# Designing a minibinder against a DUF302 domain-containing protein

The target is a DUF302 domain-containing protein from a Chloroflexota bacterium.

Target sequence: MFQVMLEFDEEWAVNDSHRVEGNFDCEIAVSPIIAKRRAGVYLAMHVTMMTLAGTPTLVVGERPVWRCPVYFNYLPLGEVGTLGTIEVDAQTGEAIPLTPEQISAMQERANAIATRLAPRAVAAV

Starting binder sequence: RLKEIAKKFIRQLTPENLLDIYKRLLKALYENEDDDEEGEEVYDVAQKMARILQGGASEEAVKELKASVERAFD

The predicted pose of the binder on its target:
């Protein structure tokens, strides 16, 4: 099962304010499983090994992407807290690079979560 | 091809070099993204390494990982 997210410009034509109608035709060449793996590899290489890419959502727009939540992966609890999002191009399978600011923000959030959990056995400071 | 690279890394795996081997395995995965079937299997191994690193790299955990991978990648 995969999910689709629809994003619309603010200037859509609204003839019935309670209704949205649209047609979408785009090629999806990359499976969600592949997108999730490629996101995970990117995160481990550029952010921290304690990240995990979650279930991708297909975002349809000018360029279709697989949008993955980024979780802090803490061994005793599993997926704890959201660090941000990462997108994978649904046509090429390439992870869309995070900016240095996004990477730093994810690392700071991960650090804050790790501090709050205070792992006993890991004094890996 | 990707499995062969992983086998070489796993044979030399120790608690002391686990982080280094993990980083090398991630790089191999990144460089060989086109190998989807083997990529999933090798990524599973990399994730197991990451979990061991988080929990503290014991000789027992590494030994169990090595045996499991050598058997699965036969």
């Amino acid at each position: 099962m995969f999910q689709v997210m629809l994003e619309f410009d603010e200037e859509w034509a609204v003839n019935d304010s309670h209704r949205v109608e649209g047609n979408f035709d785009c090629e999806i060449a990359v499976s969600p499983i592949i997108a999730k793996r490629r996101a995970g590899v990117y995160l481990a290489m550029h952010v921290t090994m304690m990240t995990l890419a979650g279930t991708p959502t297909l975002v349809v727009g000018e360029r279709p992407v697989w949008r993955c939540p980024v979780y802090f992966n803490y061994l005793p609890l599993g997926e704890v807290g959201t660090l941000g999002t990462i997108e994978v191009d649904a046509q090429t399978g390439e992870a869309i690079p995070l900016t240095p600011e996004q990477i730093s923000a994810m690392q700071e959030r991960a650090n804050a979560i790790a501090t709050r959990l205070a792992p006993r056995a890991v004094a890996a400071v | 091809r990707l499995k062969e690279i992983a086998k070489k890394f796993i044979r030399q795996l120790t608690p002391e070099n686990l982080l280094d081997i993990y980083k090398r395995l991630l790089k191999a995965l990144y460089e060989n993204e086109d190998d989807d079937e083997e990529g999933e299997e090798v990524y599973d191994v990399a994730q197991k390494m990451a979990r061991i690193l988080q929990g503290g790299a014991s000789e027992e955990a590494v030994k169990e990982l090595k045996a499991s991978v050598e058997r699965a990648f036969d």

All structures and binding outcomes here are computational predictions, and none has been measured.

## 1. E40R

Binder E40 lies against target R37 and forms a salt bridge with it. Is E40R likely to strengthen binding?

No, it is predicted to weaken it, so the starting design remains the current lead. R40 only grazes target R37, and binder E33 loses its hold on target R38. Placing two positive charges together is the likely cost.

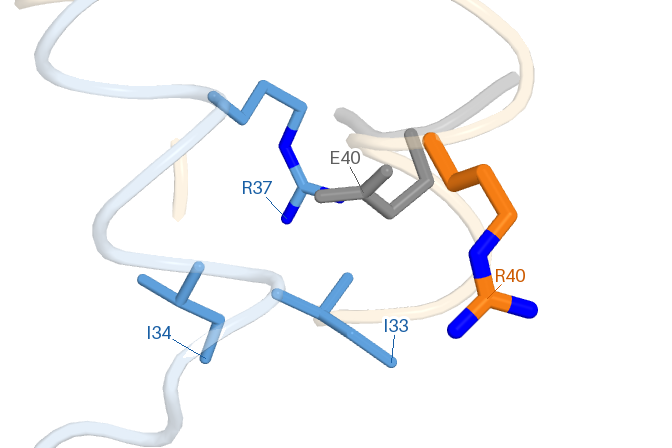
E40R beside target I33, I34 and R37, with the old side chain gray, the new one orange and target residues blue. In every panel, a dashed line is a polar contact in that particular model; only those that persist from model to model count as bonds in the text.

## 2. G39Q+L53F+G55W

In binder helix 3, L53 rests on target M49, while G39 and G55 skim target R37 and L75, respectively. Is G39Q+L53F+G55W worth pursuing for binding?

No, it is predicted to bind worse. Q39 settles on target R37, F53 adds target A124, and W55 covers target L75 and P76, but binder E33 loses its backbone hydrogen bond to target R38. Extra contact need not mean a better fit.

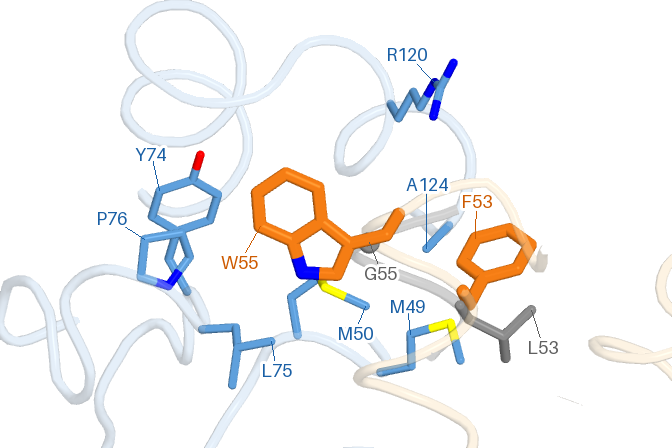
L53F and G55W near target M49, L75, P76 and A124.

## 3. Y22N+D35E

Binder Y22, in helix 2, leans on target M49, and loop residue D35 brushes target R37. Does Y22N+D35E make the binder bind better?

No, modelled binding is worse. N22 hardly reaches target M49, and E35 has no stable partner. Losing the aromatic ring against methionine may be responsible, though neither replacement is tested alone.

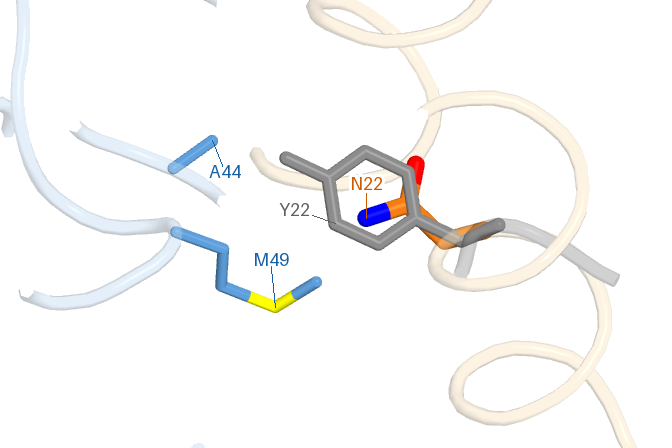
Y22N beside target A44 and M49.

## 4. Y30N

Binder Y30, in helix 2, sits against target V41 and M45. Is binding lower or higher after Y30N?

Higher, by prediction, and this design becomes the current lead. N30 keeps only target M45, while binder E40 gains contact with target I33. A smaller side chain may let the binder seat more comfortably.

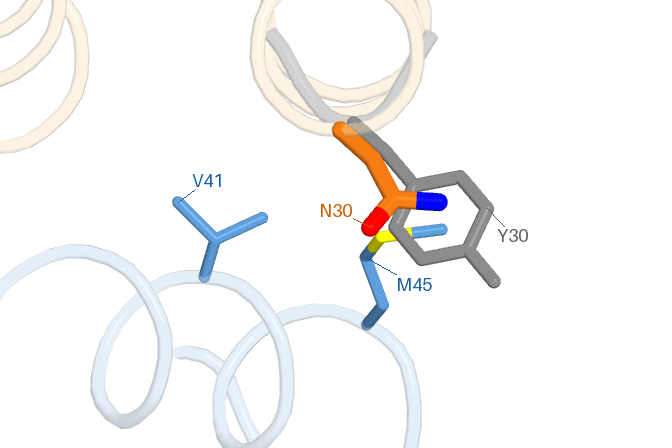
Y30N beside target V41 and M45.

## 5. A50F

Binder A50, in helix 3, just reaches target M49. Is A50F likely to strengthen binding?

No, it is expected to weaken it. F50 presses on target M49 and M50, and binder E33 gains a salt bridge with target R38. These gains do not explain the decline, though the ring may be too bulky here.

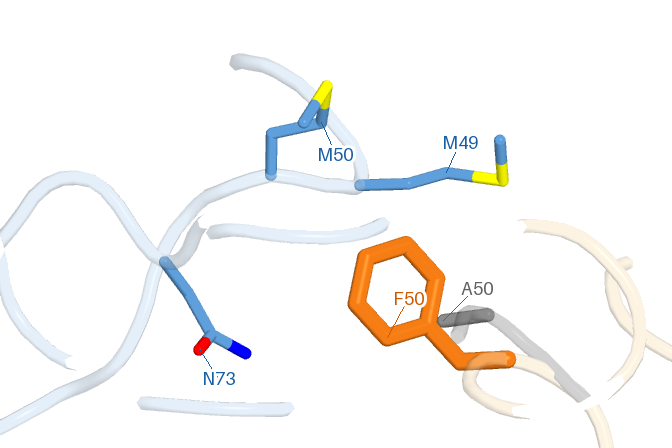
A50F near target M49, M50 and N73.

## 6. N30L+E40A+Q47Y

Binder N30 touches target M45, E40 meets target I33 and pairs with R37, and Q47 grazes target L52. Is N30L+E40A+Q47Y worth pursuing?

No, predicted binding is far worse. The binder cannot be placed reliably, so its new contacts are unknown. Removing the polar partner of target R37 may contribute.

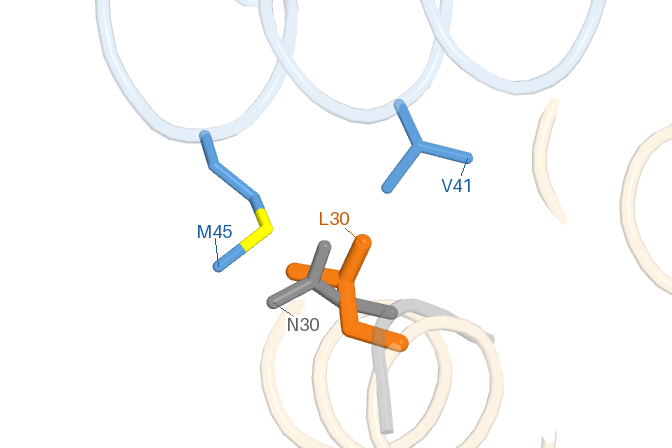
N30L, laid onto the earlier design's pose, beside target V41 and M45.

## 7. Q54N

Binder Q54, in helix 3, nestles against target M50 and L75 and hydrogen-bonds to the L75 backbone. Does Q54N improve binding?

No, computed binding drops. N54 keeps target M50 but loses both interactions with L75. Asparagine carries the same amide on a chain one carbon shorter, so reach probably matters.

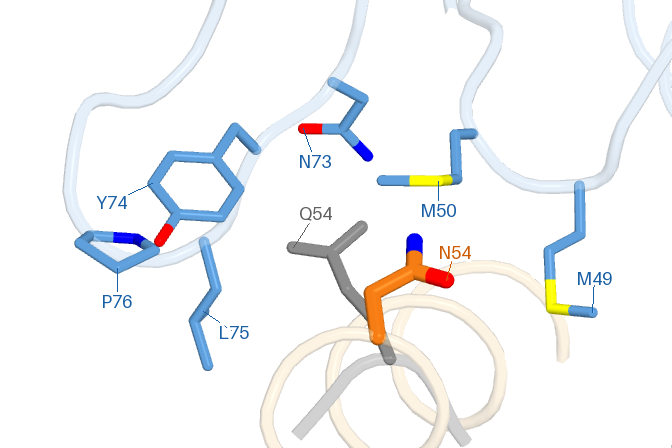
Q54N near target M50, N73 and L75.

## 8. G39A

Binder G39 makes only glancing contact with target R37. Is binding lower or higher after G39A?

Neither, as predicted binding is essentially the same, and the replacement is not kept. A39 rests on target R37, and binder D36 gains a salt bridge to that arginine. These contacts apparently add little overall.

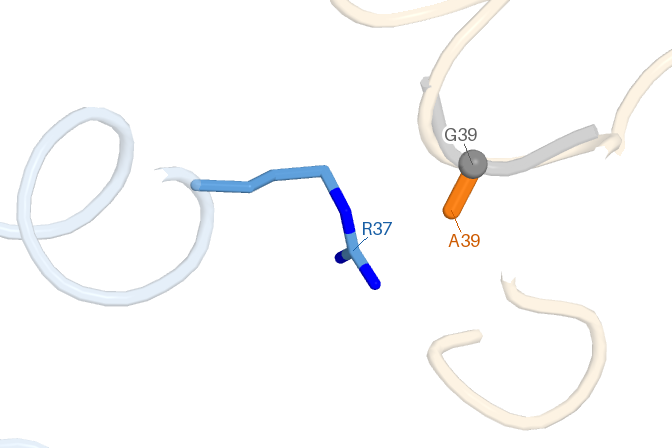
G39A beside target R37.

## 9. D36S

Binder D36, in the loop between helices 2 and 3, lies on target I34. Is D36S likely to strengthen binding?

No, it is predicted to be neutral, and the current lead stands. S36 merely brushes target R37, but binder D34 gains a backbone hydrogen bond to it, and binder D35 meets target I34 and pairs with R38. The neighboring loop residues seem to compensate.

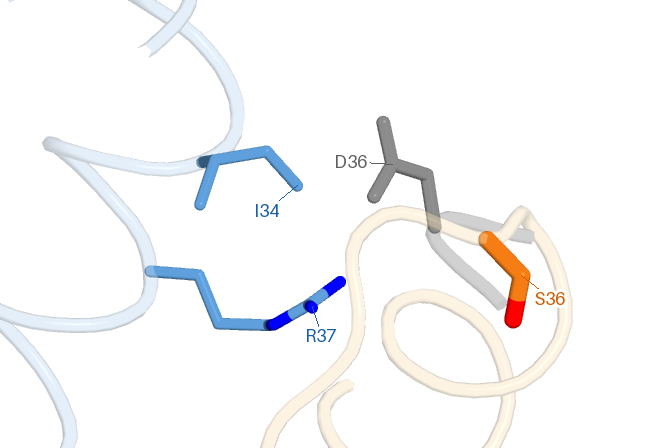
D36S beside target I34 and R37.

## 10. N30F+G39S+E70L

Binder N30 contacts target M45, G39 skims target R37, and E70, in helix 4, has no lasting target contact. Is N30F+G39S+E70L worth pursuing?

No, it is expected to bind far worse. F30 scarcely meets target V41 and M45, S39 leans on target R37, and L70 stays unengaged. Binder E40 loses target I33. A ring at position 30 may fit poorly, as Y30N suggests, but the other replacements could share the blame.

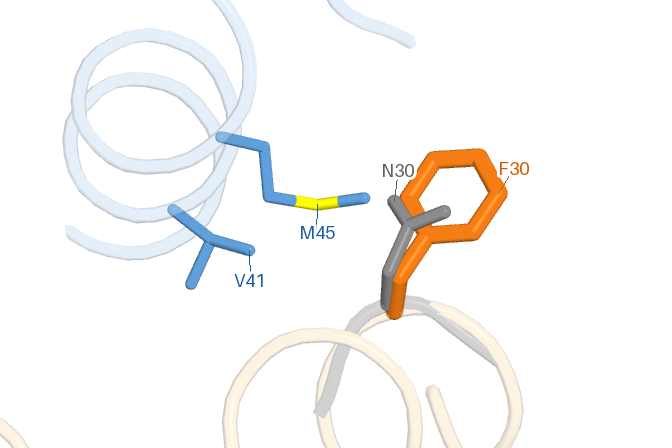
N30F beside target V41 and M45.

## 11. N30L+E40M+Q54W

Binder N30 touches target M45, E40 pairs with target R37, and Q54 hydrogen-bonds to the target L75 backbone. Does N30L+E40M+Q54W make the binder bind better?

No, modelled binding falls sharply. L30 adds target V41, M40 lies along target I33, I34 and R37, and W54 spreads over target M50, Y74, L75 and A121. The salt bridge and hydrogen bond disappear, and hydrophobic contact seems a poor substitute.

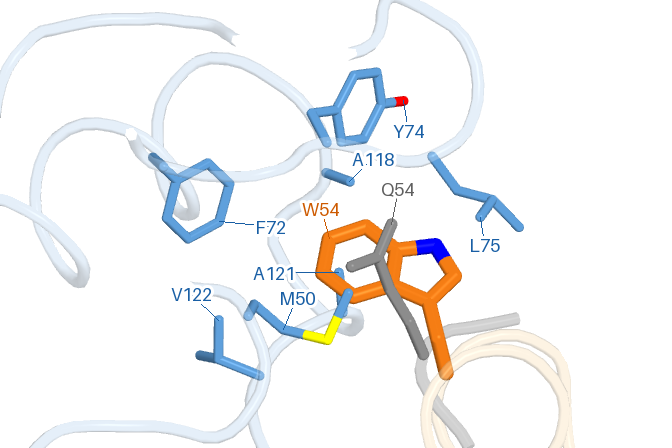
Q54W near target M50, Y74, L75 and A121.

## 12. G39Q+Q54K

Binder G39 lightly touches target R37, while Q54 engages target M50 and L75. Is binding lower or higher after G39Q+Q54K?

Much lower, by prediction, and no dependable bound structure emerges. Lysine adds charge and, unlike glutamine, cannot accept a hydrogen bond with its side chain. That may matter beside the target backbone, although G39Q could also contribute.

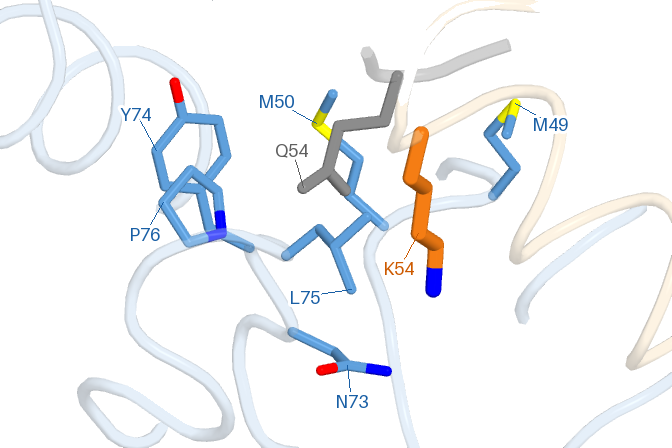
Q54K near target M50, N73 and L75.

## 13. Y43R+R51E

In binder helix 3, Y43 covers target R37, G40 and V41, and R51 rests on target L75. Is Y43R+R51E likely to strengthen binding?

No, it is predicted to weaken it greatly. The binder's placement is too uncertain to assign contacts. One plausible cause is exchanging a flat ring for a positive charge beside target R37.

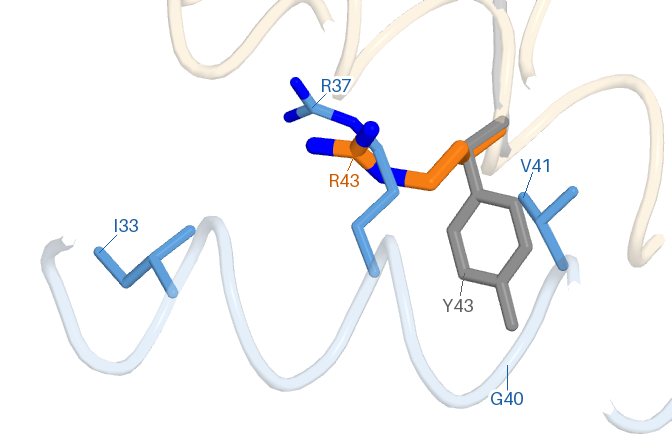
Y43R, laid onto the earlier design's pose, near target R37, G40 and V41.

## 14. E33D+D36E

In the current lead's loop, E33 has no stable target contact and D36 touches target I34. Is E33D+D36E worth pursuing?

Yes, it is predicted to bind better and becomes the current lead. D33 forms salt bridges with target R37 and R38 and a backbone hydrogen bond to R38. E36 hydrogen-bonds to target S31 and lies across target I33 and I34. Binder D35 and E36 gain backbone hydrogen bonds to target R37, though binder Q54 loses its bond to target L75. Charge is unchanged, so better placement of the acids probably explains the gain.

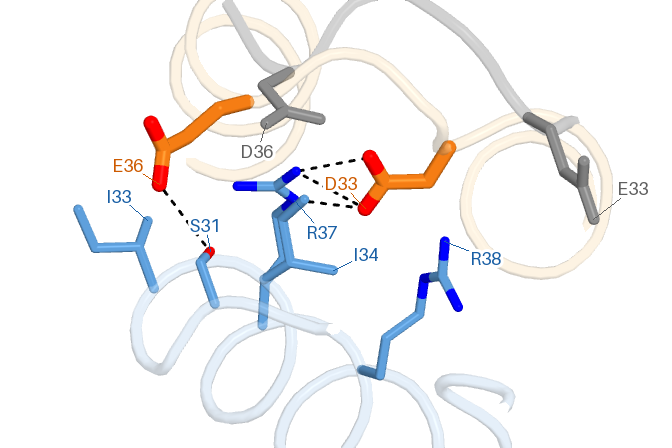
E33D and D36E near target S31, I33, I34, R37 and R38.

## 15. E36D

Binder E36 now reaches target S31, I33, I34 and R37. Does E36D improve binding?

No, computed binding is worse. D36 retains only target I34, and binder D35 loses its backbone hydrogen bond to target R37. This single reversal suggests that glutamate's extra length helps in this version of the loop.

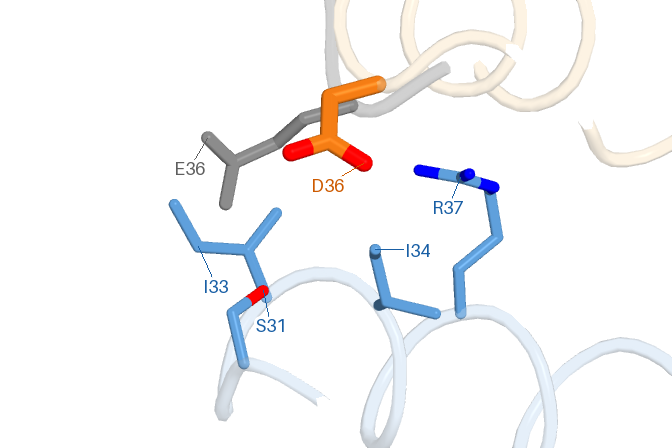
E36D near target S31, I33, I34 and R37.

## 16. L29I+A50S+Q54R

Binder L29 sits on target V41, A50 on target M49, and Q54 on target M50 and L75. Is binding lower or higher after L29I+A50S+Q54R?

Lower, as modelled. S50 and R54 hydrogen-bond to the target backbone at M49 and N73, respectively. However, I29 shifts to target R37, binder N30 trades target M45 for V41, and binder D33 and D35 lose contacts with target R37. This rearrangement may outweigh the new bonds.

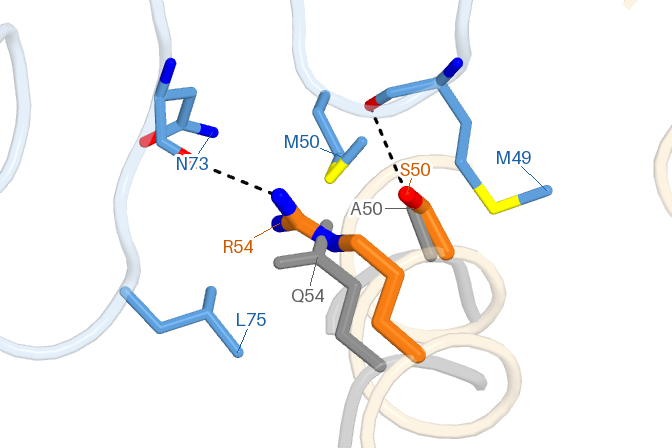
Q54R and A50S near target M49, M50, N73 and L75.

## 17. D35Y+E36D+E40Q

Binder D35 and E36 make backbone hydrogen bonds to target R37, with E36 also reaching target S31, I33 and I34. Binder E40 touches target I33 and pairs with R37. Is D35Y+E36D+E40Q likely to strengthen binding?

Yes, it is predicted to, and this design becomes the current lead. Y35 lies against target I34, R38 and G93 and hydrogen-bonds to the target T92 backbone. D36 keeps the backbone bond to target R37, and Q40 hydrogen-bonds to that arginine.

Binder L29 and N30 gain backbone hydrogen bonds to target R38 as D33 loses its own, and binder Q54 regains its bond to target L75. Since E36D alone is unfavorable, the tyrosine, the glutamine or both probably compensate.

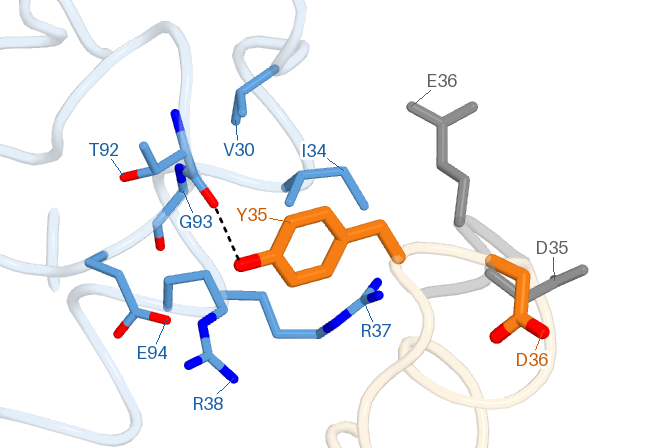
D35Y and E36D near target I34, R37, R38, T92 and G93.

## 18. L26R+Y35L+R51H

Binder L26, in helix 2, rests on target A44 and M45. Binder Y35 contacts target I34, R38, T92 and G93, and R51 meets target L75. Is L26R+Y35L+R51H worth pursuing?

No, predicted binding is far worse, with no trustworthy bound arrangement. R26 would bring charge to a hydrophobic patch, and L35 lacks tyrosine's ring and hydroxyl. Either could hurt, but the replacements' effects cannot be separated.

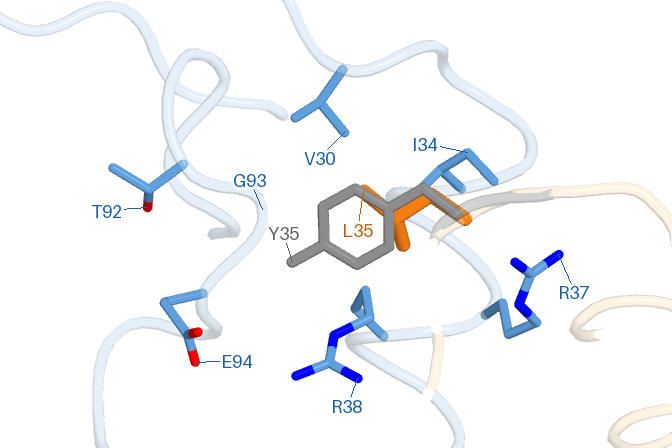
Y35L, laid onto the earlier design's pose, near target I34, R38, T92 and G93.

## 19. Y35F+Y43R+A50E

Binder Y35 hydrogen-bonds to the target T92 backbone, Y43 covers target R37, G40 and V41, and A50 grazes target M49. Does Y35F+Y43R+A50E make the binder bind better?

No, it is expected to bind much worse, and its position on the target is unresolved. Y43R also appears in design 13, making it a suspect. The missing hydroxyl in F35, or the charge of E50 beside target M49, could also matter.

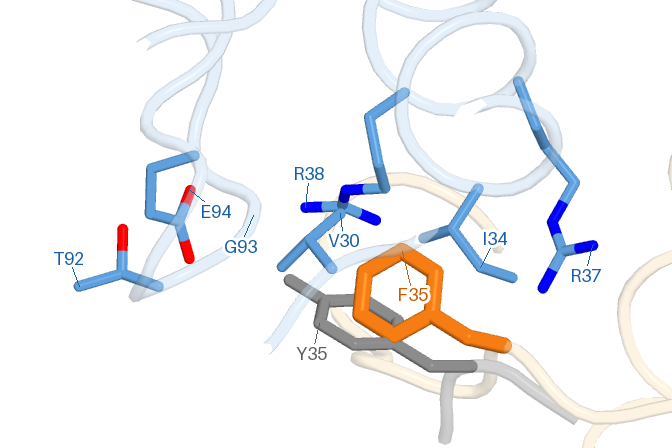
Y35F, laid onto the earlier design's pose, near target I34, R38, T92 and G93.

## What the predictions favor

Design 17 is the best overall and is predicted to bind far better than the start, with a confidently modelled interface. It carries Y30N+E33D+D35Y+E40Q, with position 36 back at its original aspartate.

Final binder sequence: RLKEIAKKFIRQLTPENLLDIYKRLLKALNENDDYDEEGQEVYDVAQKMARILQGGASEEAVKELKASVERAFD

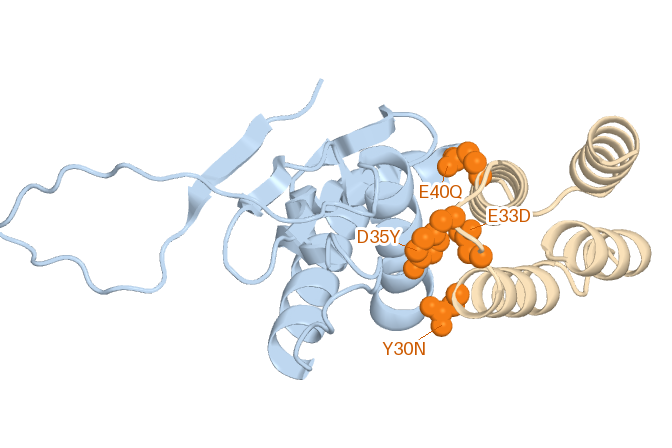
The final complex, with the target pale blue, the binder pale orange and side chains that differ from the start as orange spheres.

Around target R37 and R38, the predictions favor acidic and neutral polar partners: binder D33 and Q40, supported by backbone hydrogen bonds involving L29, N30 and D36. Binder Y35 extends the interface to target T92 and G93. Loop positions are best judged together, since E36 is preferred in one setting while the best design has D36.

The target's hydrophobic stretch of V41, A44, M45 and M49 is met by aromatic and aliphatic side chains at binder Y22, L26, L29, Y43 and L53. Beside these, the predictions favor a compact asparagine at binder position 30 and a small alanine at 50. At target L75, binder R51 supplies packing, and Q54 offers an amide with enough reach to bond to the backbone.

The predictions disfavor arginine at binder position 40, large rings at 30 and 50, and a shorter amide at 54. Evidence from combined replacements, which is less certain, also argues against arginine at 26 or 43, nonpolar residues at 40, bulky or positive residues at 54, and giving up tyrosine at 22 or 35.